Mutational analysis of an antibody Fv designed against NrdH-redoxin

The target was NrdH-redoxin from Hahellaceae, possibly a single domain of the protein, with the sequence: MKKLCFIVLAIVAYQHWDTVQELLRPPPAMAADPGEVILFATSWCGYCAQTRSLLEREGIDYLEYDIETSAEGLEKFKALGGRGVPVLQVDNSVVYGYSERKMKALLFQ

The starting Fv, comprising the variable domains of a heavy chain (HC) and a light chain (LC), was: VH: EVQLVESGGGLVQPGGSLRLSCAASGYTFSDYFIHWVRQAPGKGLEWVGMIYVGDGYTRFNPNFKDRFTISADTSKNTAYLQMNSLRAEDTAVYYCATSYDDTRALAYWGQGTLVTVSS VL: DIQMTQSPSSLSASVGDRVTITCKSSQSIYSFVYGKDALAWYQQKPGKAPKLLIYWASTLQSGVPSRFSGSGSGTDFTLTISSLQPEDFATYYCQQSLKVPATFGQGTKVEIK

The site comprised the target loop residues Thr42 to Cys45, Ile67 to Ser70, Arg83 and Gly84, together with helical residues between Gly46 and Glu56 and between Ala71 and Phe77. In the starting model, target Trp44 was surrounded by HC Phe33, His35, Met50, Ser99 and Arg104 and by LC Ser97. CDR-H2 lay along the helix bearing target Ala49, Gln50 and Ser53, while CDR-L1 and CDR-L3 met the loop around target Glu68.

All structures and effects on binding were computed by prediction, and none was measured. Residues are numbered sequentially along each chain, and binder residues carry the prefix HC or LC. Each variant was made from, and compared with, the best design up to that point, termed the incumbent.

Relative to the incumbent, LC V100I did not alter the predicted association with the target. LC Val100, in CDR-L3, only grazed target Ser43, whereas the longer isoleucine rested against it. A little extra hydrocarbon next to a small polar residue apparently offered no real benefit, and valine was kept.

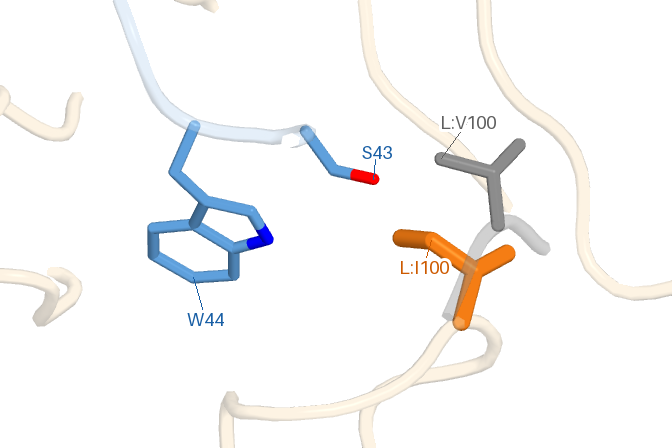
LC V100I near target Ser43 and Trp44, with the old side chain in gray, the new one in orange and target residues in blue. The close-ups each come from a single predicted structure, whose polar contacts are dashed; the text follows the consensus of the predictions, so the two can differ.

Against the target, the HC D55N form was predicted to perform on a par with the incumbent. HC Asp55, in CDR-H2, lay against target Gln50 and Ser53 and formed hydrogen bonds with the Gln50 backbone and with Ser53. The neutral asparagine retained only the packing against Gln50. HC Tyr52 also lost its hydrogen bond to Gln50, and HC Phe33 its contact with target Gly46. The unchanged outcome suggested that these interactions contributed little net stability, as is common for hydrogen bonds that compete with water. The mutation was not adopted.

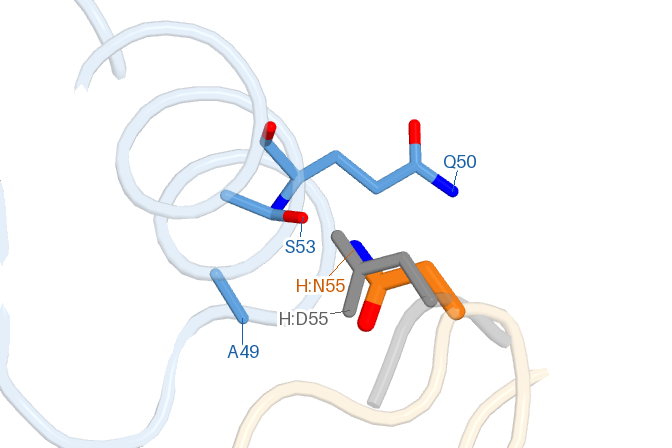
HC D55N beside target Ala49, Gln50 and Ser53.

In terms of predicted binding, HC R104T made the Fv inferior to the incumbent. HC Arg104, in CDR-H3, linked two parts of the site by lying against target Trp44 and forming a salt bridge with target Glu68. The threonine variant could not be placed on the target with confidence, so its contacts were unknown. A short, uncharged side chain presumably could fill neither role, and arginine was retained.

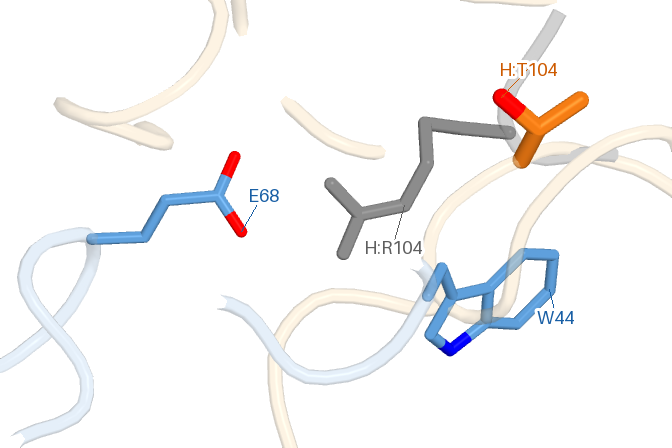
HC R104T with target Trp44 and Glu68, the variant being laid onto the incumbent's pose.

Against the incumbent, the HC D101Y variant lost on predicted affinity. HC Asp101, also in CDR-H3, had made only marginal contact with target Trp44, Cys45 and Gly46, and no reliable binding mode emerged with tyrosine. Such light contacts did not by themselves explain the loss. The large ring may have crowded the site, or the aspartate may have helped to shape its own loop. The variant was discarded.

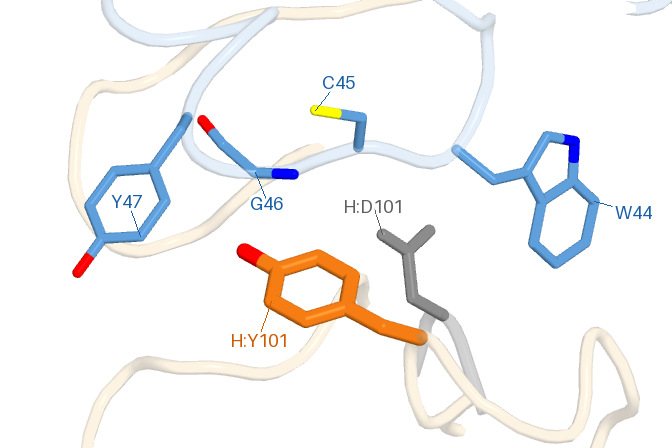
HC D101Y next to target Trp44, Cys45, Gly46 and Tyr47.

LC V100Y weakened the modelled association relative to the incumbent. Valine had just reached target Ser43, and with tyrosine the position of the Fv on the target became uncertain. Since isoleucine had been tolerated, this part of CDR-L3 probably had room for a slightly larger aliphatic group but not for an aromatic ring. Valine again remained.

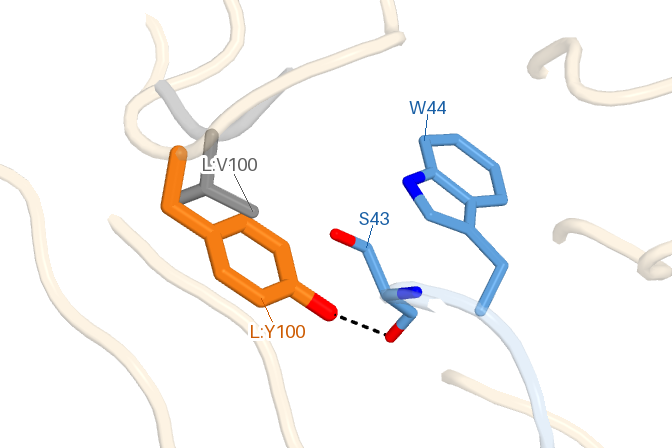
LC V100Y near target Ser43 and Trp44.

The HC R104E form was predicted to perform worse against the target than the incumbent, and it yielded no dependable model of the complex. In the original arrangement, glutamate would bring a negative charge toward target Glu68, the former salt-bridge partner, and would offer less surface to target Trp44. Repulsion may have contributed, although the threonine result implied that losing arginine was costly in itself. The mutation was dropped.

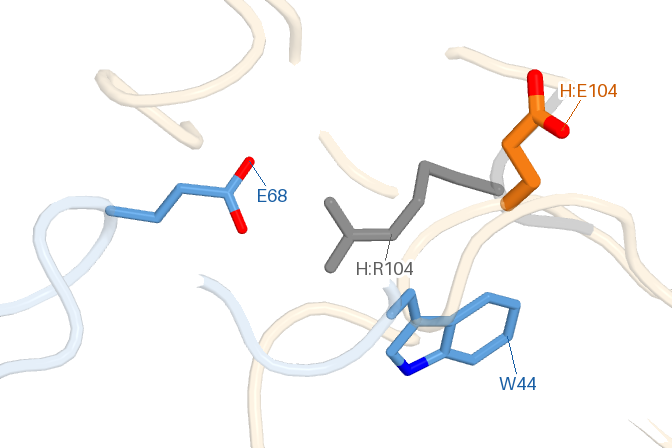
HC R104E, superposed on the incumbent's pose, with target Trp44 and Glu68.

With respect to computed binding, HC Y57F left the Fv inferior to the incumbent. HC Tyr57, in CDR-H2, lay across target Ala49, Arg52 and Glu56, while the phenylalanine variant had no well-defined placement. Only the hydroxyl group was removed, and no hydrogen bond to the target had been assigned to it, so the contacts left the result unexplained. A polar ring tip may simply have been better suited to the charged neighbors. Tyrosine was kept.

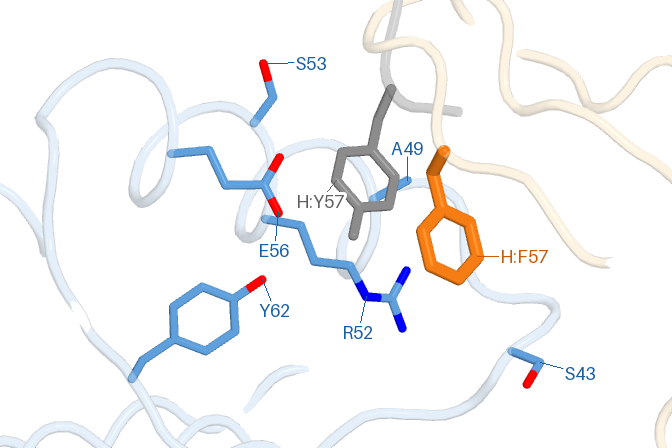
HC Y57F among target Ser43, Ala49, Arg52, Ser53, Glu56 and Tyr62.

Compared with the incumbent, the HC R104F variant lost on expected affinity. An aromatic ring could in principle replace the contact of arginine with target Trp44, but not its salt bridge with Glu68, and no trustworthy complex was obtained. Small polar, acidic and aromatic replacements had now all fared worse, which suggested that the position needed both reach and positive charge. HC Arg104 stayed.

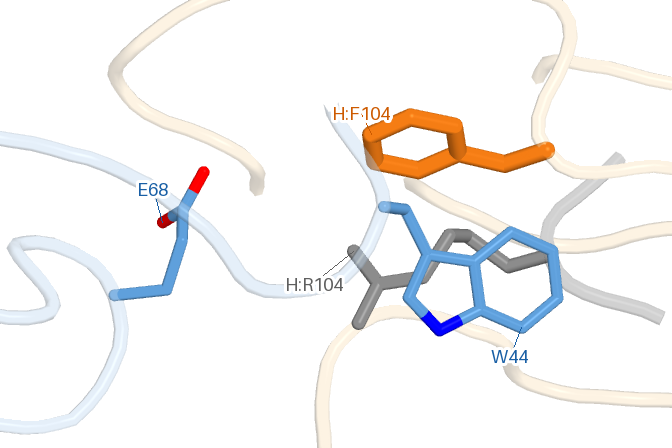
HC R104F with target Trp44 and Glu68.

Relative to the incumbent, LC L98N weakened the predicted association. LC Leu98, in CDR-L3, was in contact with target Glu68 and Thr69, whereas the asparagine variant did not settle into a credible binding mode. Both target residues have aliphatic carbons as well as polar groups. Leucine probably covered these more effectively than a polar amide could, and it was retained.

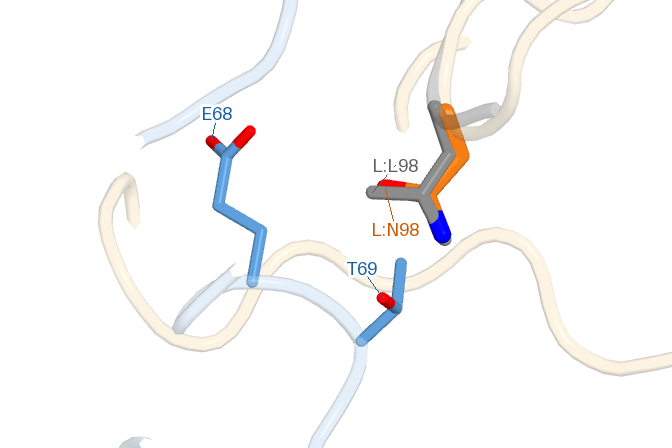
LC L98N, placed on the incumbent's pose, beside target Glu68 and Thr69.

Against the target, the LC V33F form was predicted to perform far better than the incumbent. LC Val33, in CDR-L1, had contacted target Ile67 and Glu68. Phenylalanine kept both, extended to Thr42, Leu74 and Phe77, and formed a main-chain hydrogen bond with Ile67. Its neighbor LC Phe32 gave up target Leu74 but gained Ser70, Ala71 and a main-chain hydrogen bond with Glu68. Elsewhere, HC Phe33 lost contact with target Gly46. The ring appeared to occupy a largely hydrophobic patch that valine was too short to cover, drawing the two backbones together. This variant became the incumbent.

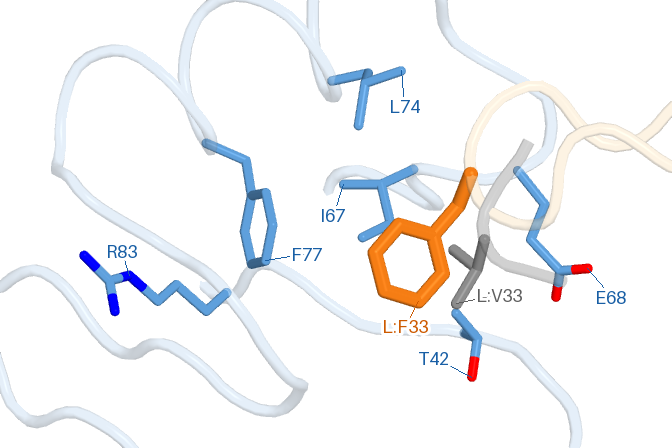
LC V33F among target Thr42, Ile67, Glu68, Leu74, Phe77 and Arg83.

In terms of predicted binding, LC V100I on this new background left the Fv on par with the incumbent. Valine now had no consistent contact with the target, and isoleucine only brushed Ser43. HC Phe33 regained target Gly46, and HC Asp101 moved against Trp44 and Cys45, without evident benefit. As before, the position seemed peripheral, and the mutation was not carried forward.

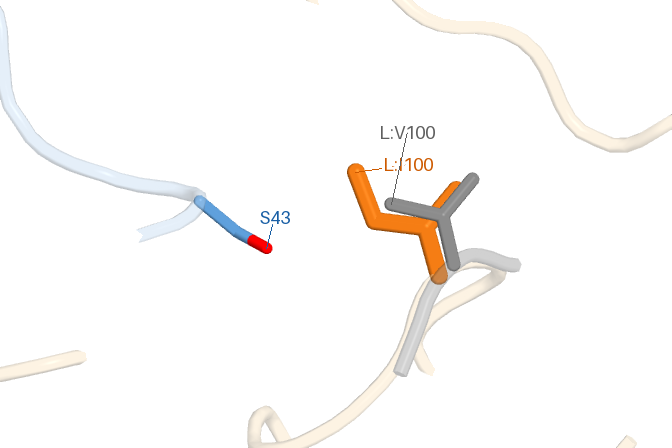
LC V100I near target Ser43.

Against the incumbent, the LC Y30E variant tied on computed affinity. Tyrosine and glutamate at this CDR-L1 position both made only glancing contact with target Glu68. The indifference to losing a ring and adding a negative charge suggested a side chain directed mostly toward solvent. Tyrosine was left in place.

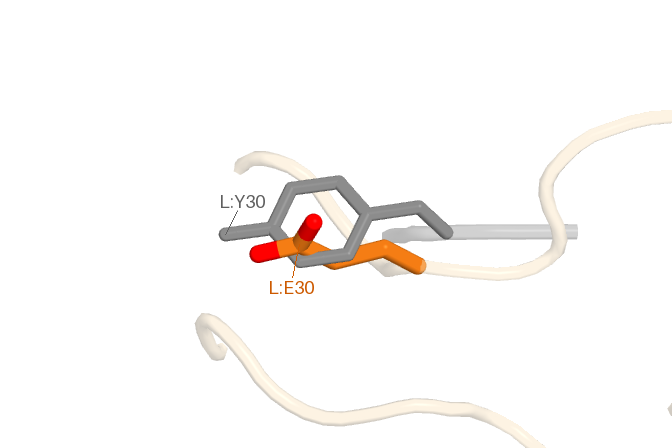
LC Y30E, with no target residue close enough to be drawn.

Relative to the incumbent, HC D55G strengthened the predicted association. In the incumbent, HC Asp55 lay against target Gln50 and Ser53 and was hydrogen-bonded to Ser53. Glycine gave up the packing and bonded to Ser53 through its backbone, and a like-charge approach between HC Arg59 and target Arg52 disappeared. Asparagine had brought no gain, albeit on the earlier background, so removing the charge was unlikely to be the whole explanation. The small size and flexibility of glycine may have let CDR-H2 sit more comfortably against the helix. The mutation joined LC V33F in the incumbent.

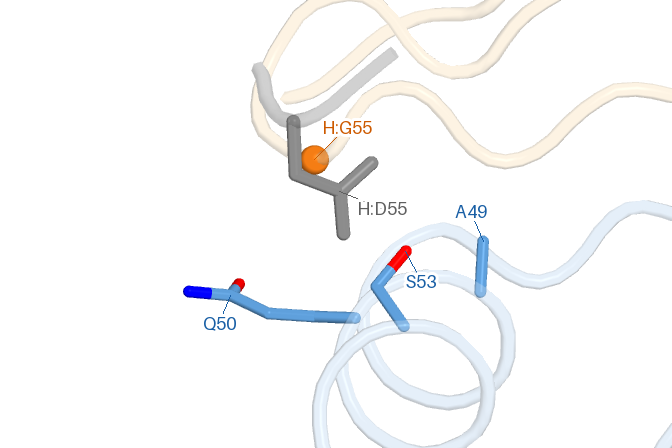
HC D55G beside target Ala49, Gln50 and Ser53.

The LC F32L form was predicted to perform better against the target than the incumbent. LC Phe32, in CDR-L1, had contacted target Glu68, Thr69, Ser70 and Ala71. Leucine kept all of these except Ser70 and preserved the main-chain hydrogen bond with Glu68. It made no new contact that would account for the gain, although a smaller side chain may have fitted more easily beside the ring of LC Phe33. The mutation was adopted.

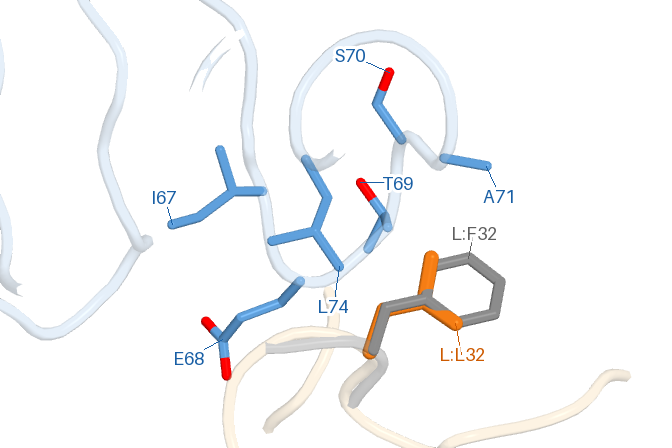
LC F32L with target Ile67, Glu68, Thr69, Ser70, Ala71 and Leu74.

The best design overall carried HC D55G and LC F32L/V33F. It had a confidently modelled interface and was predicted to bind far better than the starting Fv. Its sequence was: VH: EVQLVESGGGLVQPGGSLRLSCAASGYTFSDYFIHWVRQAPGKGLEWVGMIYVGGGYTRFNPNFKDRFTISADTSKNTAYLQMNSLRAEDTAVYYCATSYDDTRALAYWGQGTLVTVSS VL: DIQMTQSPSSLSASVGDRVTITCKSSQSIYSLFYGKDALAWYQQKPGKAPKLLIYWASTLQSGVPSRFSGSGSGTDFTLTISSLQPEDFATYYCQQSLKVPATFGQGTKVEIK

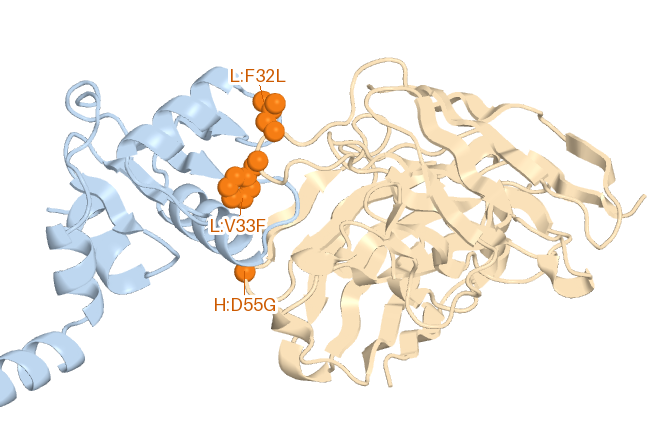
The final complex, with the target in pale blue, the Fv in pale orange and the side chains that differ from the start as orange spheres.

Taken together, the predictions favored a binder that enclosed target Trp44 and engaged the loop around target Glu68. In the final model Trp44 was held by HC Phe33, His35, Met50, Ser99 and Leu106 and by LC Ser97, none of which was varied, and by HC Arg104, whose long cationic side chain also paired with Glu68. The largest predicted gain came from an aromatic ring at LC position 33, which ended against target Thr42, Ile67, Glu68 and Phe77. Leucine was preferred at LC positions 32 and 98, both facing Glu68 and Thr69. Along the helix from target Ala49 to Ser53, the models favored glycine at HC position 55 and tyrosine at HC position 57.

The predictions argued against replacing HC Arg104, removing the hydroxyl of HC Tyr57, placing a polar amide at LC position 98, or introducing tyrosine at HC position 101 or LC position 100. Glutamate at LC position 30 and isoleucine at LC position 100 were tolerated without benefit. Of the positions tested, added bulk was favored only where it could reach the hydrophobic surface around target Ile67 and Phe77.